# An antibody Fv against a PF09413 family protein

The starting design is an antibody Fv that sits across two neighbouring helical patches of its target, a PF09413 family protein from Bacteroidota.

Target: MKTVTLTYCKNGIEAHRIQAVLEEQGILSILQNENMTQLMPIPGFEIPILVDEKDLEQAKTILRDLFPEKMIGDESINYF

Starting design: VH: QVQLQQSGTELKKPGASVKISCKATGYTFTYSFIEWIKQRPGHGLEWIGEIMPYDSVTNYNENFKGKATFTANTSSNTVYMQLSSLTSEDSAVYYCAREYAGLGLDYWGQGTLVTVSA VL: DIVMTQSQKFMSTSVGDRVSVTCKASQNIYKYLAWYQEKPGQSPKTLIYSASTRYSGVPDRFTGSASGTDFTLTITNVQSEDLAEYFCQQGYSDSLTFGGGTKLEIK

Predicted structure:
């Protein structure tokens, strides 16, 4: 399984909210640096959310529909 | 059928503590936060905070830091809220509810009445 | 914190009427707004989530709408069982906040 970055989250609260909607759609996600950033958010340290490459486009669609402010106009976020 | 079942009514004296449980049935805890909400007559709904049951990540309303403490037992599908140093201001109905990613609370517990009186 | 204001604390209406409960956010919250109904002696029940999406089993006479930071719950063909308190709630920020509530009385 090849994982790719779906998006970056500012803290563990945002990250878990995204994981909840992905899990509801059967999409597995992984938080990188979960233990450090998630428990102790540090300014300038963002949490990458990773998905299987095969799920990337579906996951982007879900995020675009539910969290349009996360996906609007930022190709670097969408490209991951 | 998804349900959040809360523990029953509590009668306490000032200075005591209380621990309220919220057990999920009909689903296993997921990446959804469980919210805790206070309701006093005439004061509407007040958000206390939230807990992620899988990793115990918590987020408290500043007004409840030092008052409320959340814990989770994933093997029993249950989260808890403890209220310390009870005063009459803590007399309320307390709800647990499941968050759907900031878009709303999709399941509510039945509420737990806590009464604090001398 | 994001302040949610329900300026009308009490409203009175009659069966068959149309009534609108309003809620104003202190900043842009996009669609992160829900409406709850609390009937006497019962726990709150979700009516609307994501600003305008009706929760399963909610009659279509309940409609949520938004214009900027102004959110409206509209109840058409009001029924006697709609006697309740209605709350809005935002979930855009990490801290959830509720409106102060609007009590709807049926004459």
């Amino acid at each position: 399984m090849k994982t790719v970055t779906l998006t970056y989250c500012k803290n563990g609260i945002e990250a878990h909210r995204i994981q909840a909607v992905l899990e509801e759609q059967g999409i597995l996600s992984i938080l990188q640096n979960e233990n450090m950033t998630q428990l102790m958010p540090i300014p300038g340290f963002e949490i990458p959310i990773l998905v299987d490459e095969k799920d990337l486009e579906q996951a982007k669609t879900i995020l675009r529909d539910l969290f349009p402010e996360k996906m609007i106009g930022d190709e670097s976020i969408n490209y991951f | 059928q998804v349900q959040l079942q809360q523990s029953g009514t509590e009668l306490k004296k000032p200075g005591a503590s209380v621990k309220i449980s919220c057990k999920a049935t009909g689903y296993t805890f997921t990446y959804s936060f469980i919210e805790w909400i206070k309701q006093r007559p005439g004061h509407g709904l007040e958000w206390i905070g939230e807990i992620m049951p899988y990793d115990s990540v918590t987020n408290y309303n500043e007004n409840f830091k030092g008052k409320a403490t959340f814990t989770a037992n994933t093997s029993s599908n249950t989260v808890y809220m403890q209220l310390s140093s009870l005063t009459s201001e803590d007399s309320a109905v307390y709800y647990c509810a499941r968050e759907y990613a900031g878009l709303g609370l999709d399941y509510w517990g039945q509420g737990t009445l806590v009464t604090v009186s001398a | 914190d994001i302040v949610m204001t329900q300026s009308q604390k009490f409203m009175s209406t009659s069966v068959g009427d149309r009534v609108s409960v309003t809620c104003k956010a202190s900043q842009n919250i996009y669609k992160y707004l829900a409406w709850y109904q609390e009937k006497p002696g019962q726990s709150p029940k979700t009516l609307i989530y994501s600003a305008s999406t009706r929760y399963s089993g909610v009659p279509d006479r309940f409609t949520g709408s938004a214009s900027g930071t102004d959110f409206t719950l509209t109840i058409t063909n009001v029924q006697s069982e709609d006697l309740a308190e209605y709350f809005c709630q935002q979930g855009y920020s990490d801290s959830l906040t509720f409106g102060g509530g609007t009590k709807l009385e049926i004459k």

Binder residues are marked HC (heavy chain) or LC (light chain), unmarked residues belong to the target, and numbering is sequential along each chain. The HC loops and CDR-L3 cover the target from N11 to E24, with HC E99 forming a salt bridge to R17. CDR-L1 lies against D65 to E69.

However plausible they look, all structures and binding effects here are computed, not measured. Each candidate is built on, and compared with, the best design so far: the working design.

## CDR-H1, CDR-H3 and CDR-L3

The first candidate is HC Y31K + HC Y100V + HC G102Y. HC Y31 rests on Q19, A20 and E23, with a backbone hydrogen bond to E23. HC Y100 lies against V21 and E24 and hydrogen-bonds to the latter, while HC G102 grazes R17. This variant is predicted to engage the target far less strongly than the working design, and is dropped. It has no dependable pose. Lost aromatic contacts or crowding near R17 could be responsible, but the effects cannot be separated.

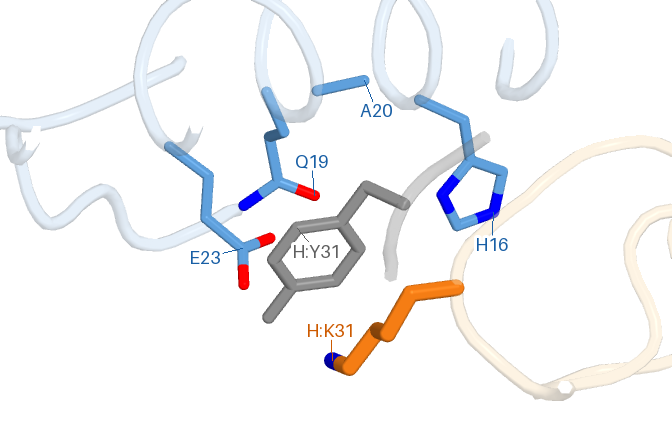
HC Y31K beside target H16, Q19, A20 and E23, with the old side chain gray, the new one orange and target residues blue. Each close-up shows one of several predicted models, with close polar atoms joined by dashes; only those that persist from model to model count as bonds in the text.

Next comes HC Y100G + HC A101E + LC G91R. Besides removing the tyrosine at V21 and E24, it replaces HC A101, which touches R17 and F67, and LC G91, whose backbone hydrogen-bonds to R17. With these substitutions, the binder is expected to bind far worse, so none is kept. Again no clear pose emerges. Two small residues beside R17 become large and charged, which may overfill the space.

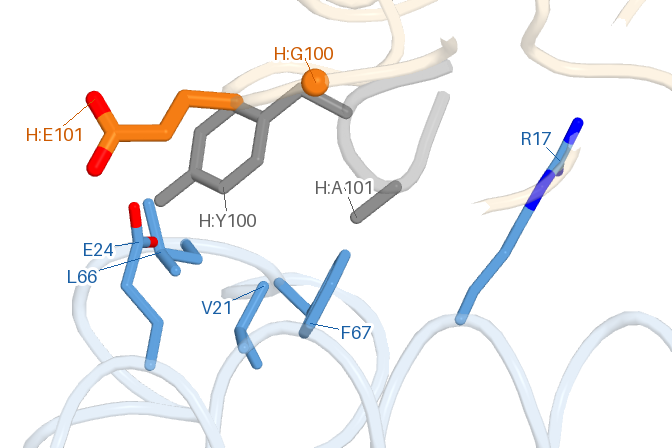
HC A101E and HC Y100G, laid onto the earlier design's pose, with target R17, V21, E24, L66 and F67.

## CDR-L1

LC Y32H replaces a tyrosine that contacts F67 and E69 and hydrogen-bonds to E69. Predicted affinity rises, and this becomes the working design. Histidine keeps both the F67 contact and the hydrogen bond. Nearby, HC L103 reaches L66, and LC K31 moves from L66 to P68. The smaller polar ring may let its neighbours settle more comfortably.

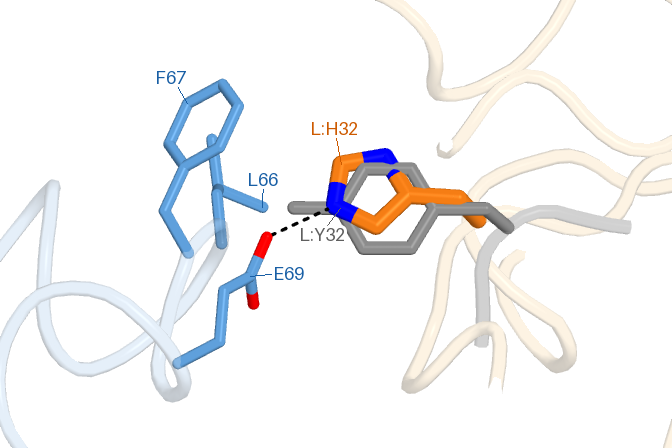
LC Y32H with target L66, F67 and E69.

LC K31I removes a lysine that now touches P68 and holds D65 through a salt bridge and a hydrogen bond to its backbone. The variant is predicted to engage the target about as strongly as the working design, so lysine stays. Isoleucine rests on L66 and P68, and this nonpolar contact perhaps offsets the lost polar bonds.

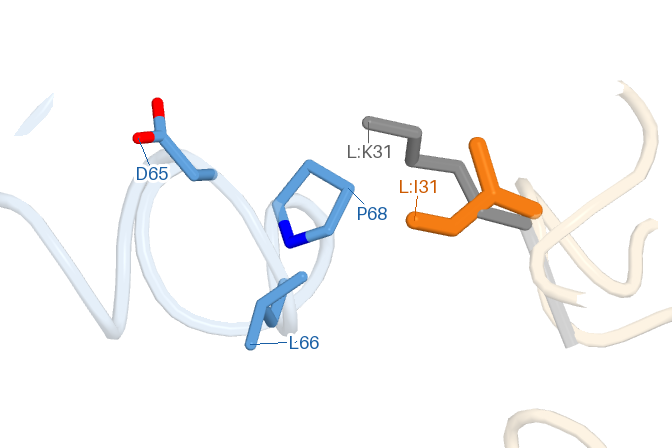
LC K31I with target D65, L66 and P68.

## Along the helix from I13 to E24

LC L96F enlarges a CDR-L3 residue that only brushes R17. If it is made, the binder is expected to bind worse, so leucine remains. The ring does meet R17, and HC E50 gains a salt bridge there. However, three contacts disappear: HC Y31 with A20, HC Y100 with V21, and HC A101 with R17. The added bulk seems to nudge the helix away from the HC loops.

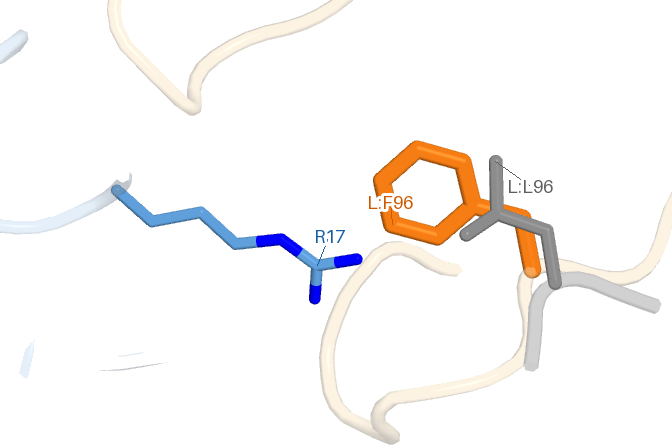
LC L96F with target R17.

HC S32Y replaces a serine in marginal contact with A20. Computed affinity is essentially flat, and the substitution is not adopted. Tyrosine covers A20 and hydrogen-bonds to E24, but HC T30 loses E23 and HC Y31 loses Q19 and A20. The gains and losses appear to cancel.

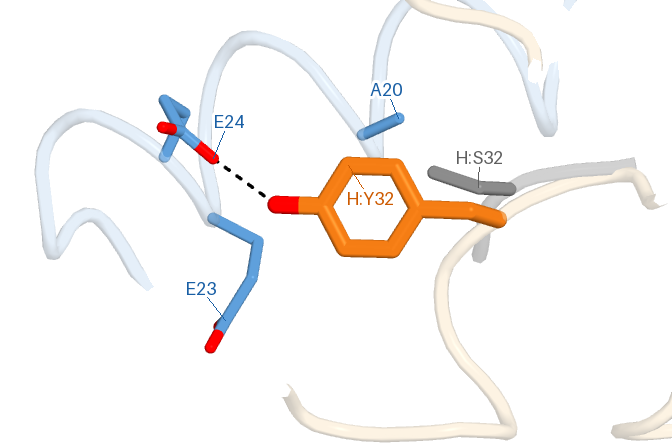
HC S32Y with target A20, E23 and E24.

HC E50I changes a CDR-H2 glutamate that skims I13. This variant is predicted to engage the target about as strongly as the working design, which keeps its glutamate. Isoleucine settles against I13, and HC F33 reaches R17. Pairing two hydrophobic side chains is chemically sensible, and the contacts do not explain the lack of benefit.

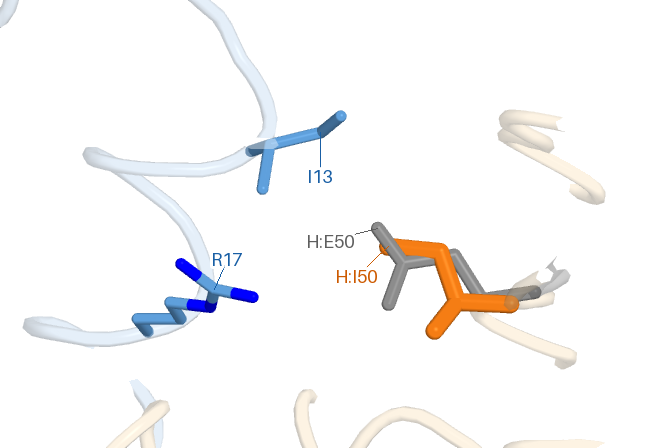
HC E50I with target I13 and R17.

## The LC loops and CDR-H2

In LC Y30F + LC G91T + LC Y92W, both original tyrosines lie against E69, and the glycine offers its backbone to R17. Given all three, the binder is expected to bind far worse, and the set is discarded. No trustworthy pose is found. Both candidates that replace LC G91 fare this way, which suggests little room there, although neither isolates that substitution.

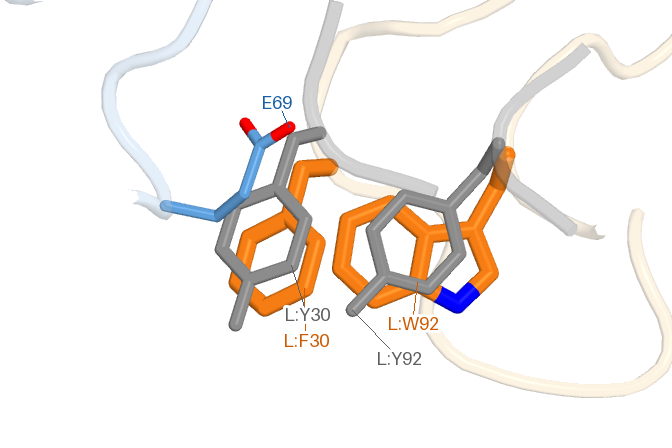
LC Y92W and LC Y30F with target E69.

LC S50R lengthens a CDR-L2 serine that scarcely reaches L66. Predicted affinity falls, so serine stays. Arginine leans on L66, LC H32 hydrogen-bonds to the L66 backbone, LC Y30 gains P68, and HC A101 gains V21. Meanwhile HC Y31 loses its packing on E23, HC Y100 loses V21, and the salt bridge from HC E99 to R17 breaks. Contact at the edge probably comes at the expense of the centre.

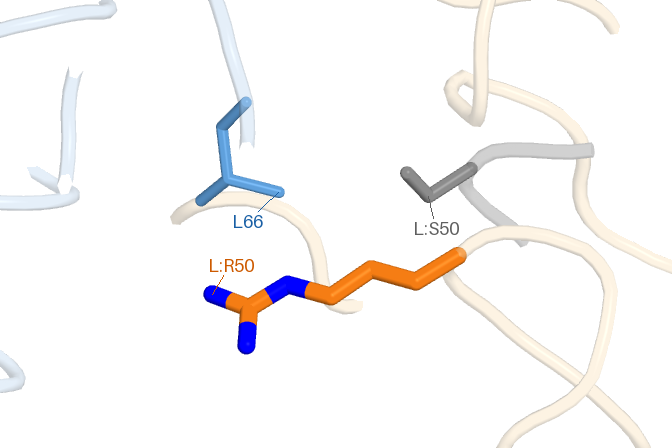
LC S50R with target L66.

HC D55Y + HC N59R + LC S93Y alters three polar residues. HC D55 hydrogen-bonds to H16, HC N59 touches I13, and the LC S93 backbone hydrogen-bonds to R17. The variant is predicted to engage the target far less strongly than the working design, and goes no further. Its pose is too uncertain to read. All three replacements are larger, so crowding is one possible cause.

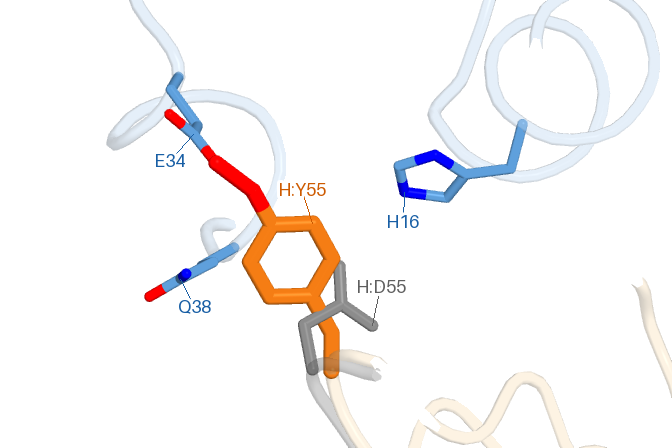
HC D55Y with target H16, E34 and Q38.

HC V57L + LC Y30W acts at opposite ends of the site. The valine makes only glancing contact with H16 and Q38, and the tyrosine rests on E69. If both substitutions are made, the binder is expected to bind better, and the pair enters the working design. Leucine reaches G12, tryptophan spreads over P68, E69 and I72, and the LC Y92 backbone gains a hydrogen bond to R17. Extra nonpolar coverage is a likely reason, though this candidate cannot divide the credit.

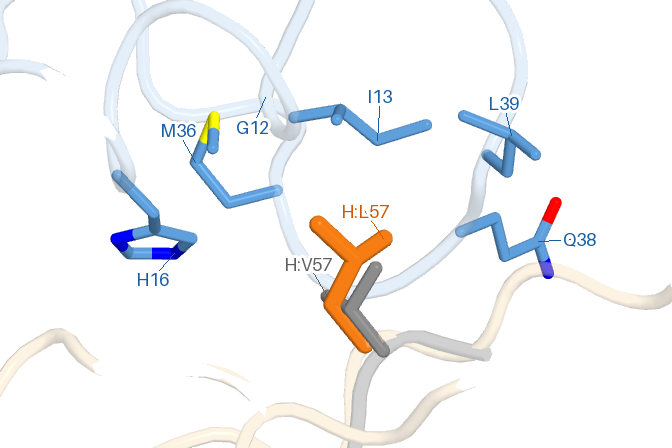
HC V57L with target G12, I13, H16, M36, Q38 and L39.

LC W30H then shrinks the ring covering P68, E69 and I72. Modelled affinity stays about level, and tryptophan is retained. Histidine touches only E69, so the broad coverage looks dispensable. This hints that HC V57L contributes to the preceding gain, although histidine might also suit the acidic E69 in its own way.

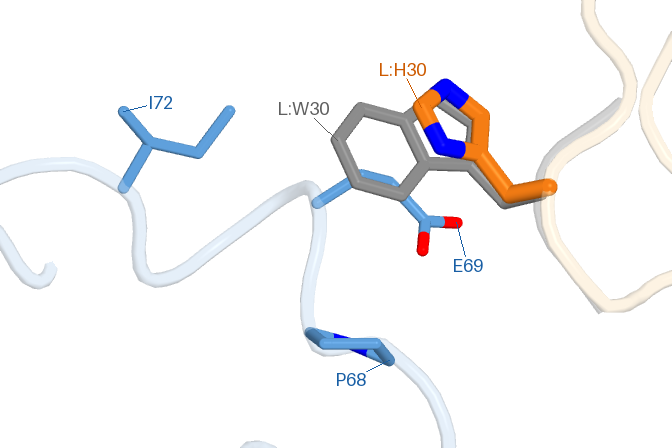
LC W30H with target P68, E69 and I72.

## CDR-H1 and CDR-H3

The next candidate is HC Y31K + HC L103I + HC G104R. The tyrosine lies across Q19, A20 and E23, the leucine touches L66, and the glycine has no lasting target contact. This variant is predicted to engage the target more strongly than the working design, and takes its place.

The pose shifts. HC K31 touches only E23, HC I103 has no stable contact, and HC R104 lies against R17 despite their like charges. HC F33 also meets R17, while HC E35 and HC E50 both form salt bridges to it. In exchange, HC T30 loses E23, HC L57 loses G12, and HC A101 loses R17. The acidic cluster around R17 plausibly outweighs these losses and the repulsion, but no single substitution can claim the gain. HC Y31K also appears in the first candidate, so its effect cannot be judged apart from its partners.

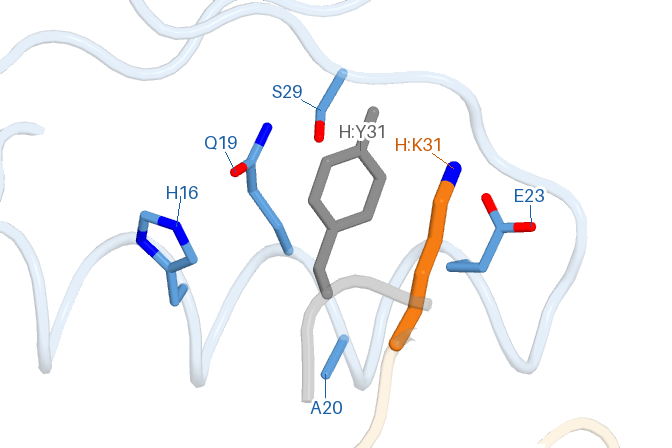
HC Y31K with target H16, Q19, A20, E23 and S29.

HC E99Q neutralizes a glutamate that both presses against R17 and forms a salt bridge with it. With this substitution, the binder is expected to bind worse, so glutamate stays. Glutamine hardly reaches R17, and the salt bridge from HC E35 disappears too. Because the two side chains are nearly the same size, charge is the likely difference.

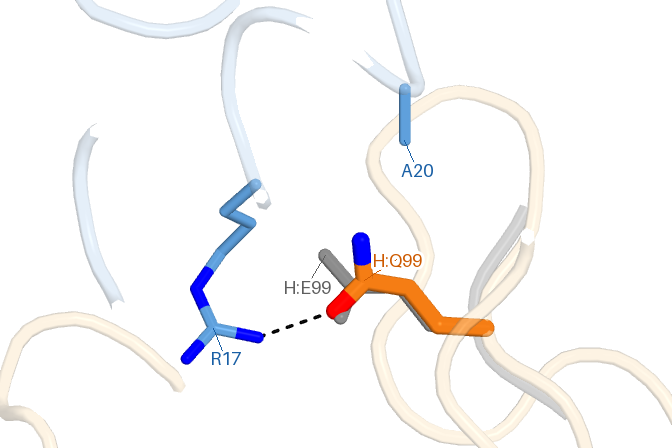
HC E99Q with target R17 and A20.

## The edges of the site

HC L57I + LC D94Y changes two neighbours of I13. The leucine now touches I13 and H16, while the aspartate touches I13 and hydrogen-bonds to N11. Predicted affinity drops sharply, and neither substitution is kept. Isoleucine retains only H16, whereas tyrosine preserves the aspartate's contacts and also rests on N11. Elsewhere, HC K31 gains a salt bridge to E23, LC K31 packs against D65, and LC W30 loses P68. These modest changes do not explain so large a fall.

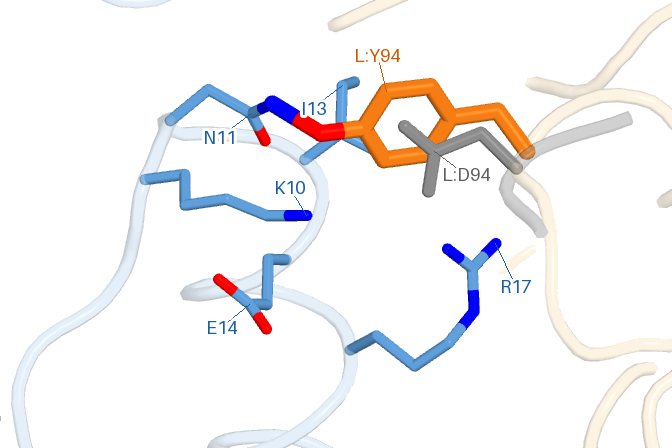
LC D94Y with target K10, N11, I13, E14 and R17.

LC K31N + LC S93G replaces the lysine at D65 and P68, along with a serine that no longer has a persistent target contact. The variant is predicted to engage the target about as strongly as the working design, and is left aside. Asparagine keeps the P68 contact and the hydrogen bond to the D65 backbone, but not the salt bridge. Glycine grazes K10 and R17, and HC K31 forms a salt bridge with E23. As with LC K31I, the charge pairing with D65 seems optional.

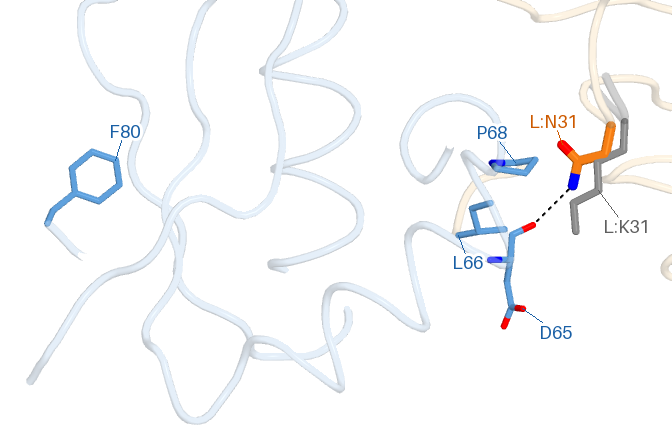
LC K31N with target D65, L66, P68 and F80.

HC K31R exchanges the lysine resting on E23 for another basic residue. If it is made, the binder is expected to bind about equally well, so lysine remains. Arginine keeps the contact and adds a salt bridge to E23. At the rim, competition from water may leave such a bridge worth little.

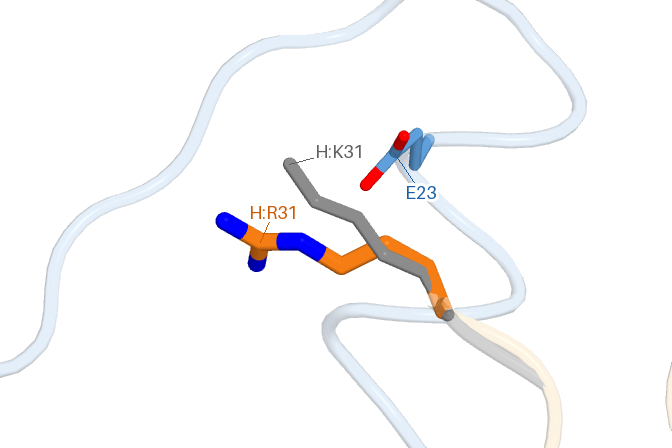
HC K31R with target E23.

## The whole interface

The best design overall carries HC Y31K + HC V57L + HC L103I + HC G104R + LC Y30W + LC Y32H. It is predicted to bind far better than the starting design, and its modelled interface is well defined.

Final design: VH: QVQLQQSGTELKKPGASVKISCKATGYTFTKSFIEWIKQRPGHGLEWIGEIMPYDSLTNYNENFKGKATFTANTSSNTVYMQLSSLTSEDSAVYYCAREYAGIRLDYWGQGTLVTVSA VL: DIVMTQSQKFMSTSVGDRVSVTCKASQNIWKHLAWYQEKPGQSPKTLIYSASTRYSGVPDRFTGSASGTDFTLTITNVQSEDLAEYFCQQGYSDSLTFGGGTKLEIK

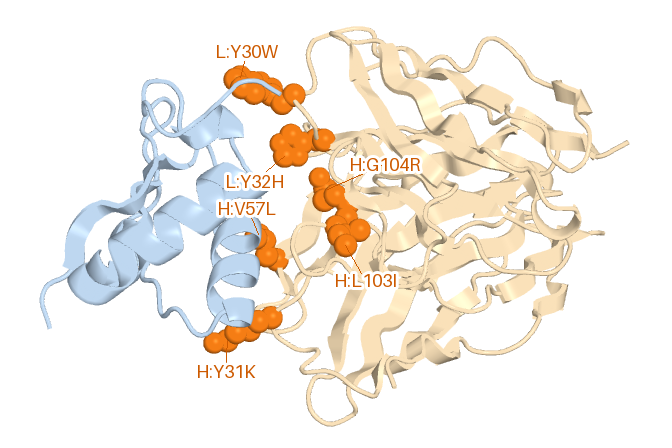
The whole final complex, with the target pale blue, the binder pale orange and side chains that differ from the start as orange spheres.

The predictions favor an acidic pocket for R17, formed by HC E99, HC E35 and HC E50, with the clearest evidence for HC E99. Beside it, I13 and H16 take nonpolar contacts from HC F33, HC M52 and HC L57, and HC D55 and LC D94 hydrogen-bond to H16 and N11. At F67 and E69, the preference is for a compact ring that can hydrogen-bond, LC H32. LC positions 30 and 31 are more forgiving, and HC position 31 accepts either lysine or arginine.

The predictions argue against neutralizing HC E99 or placing bulky side chains at LC L96 and LC S50. Less certainly, since these were changed only in groups, they favor keeping HC Y100 and LC G91 and avoiding HC L57I + LC D94Y. Across the site, they favor new contacts only where the existing hold on the R17 helix is preserved or improved.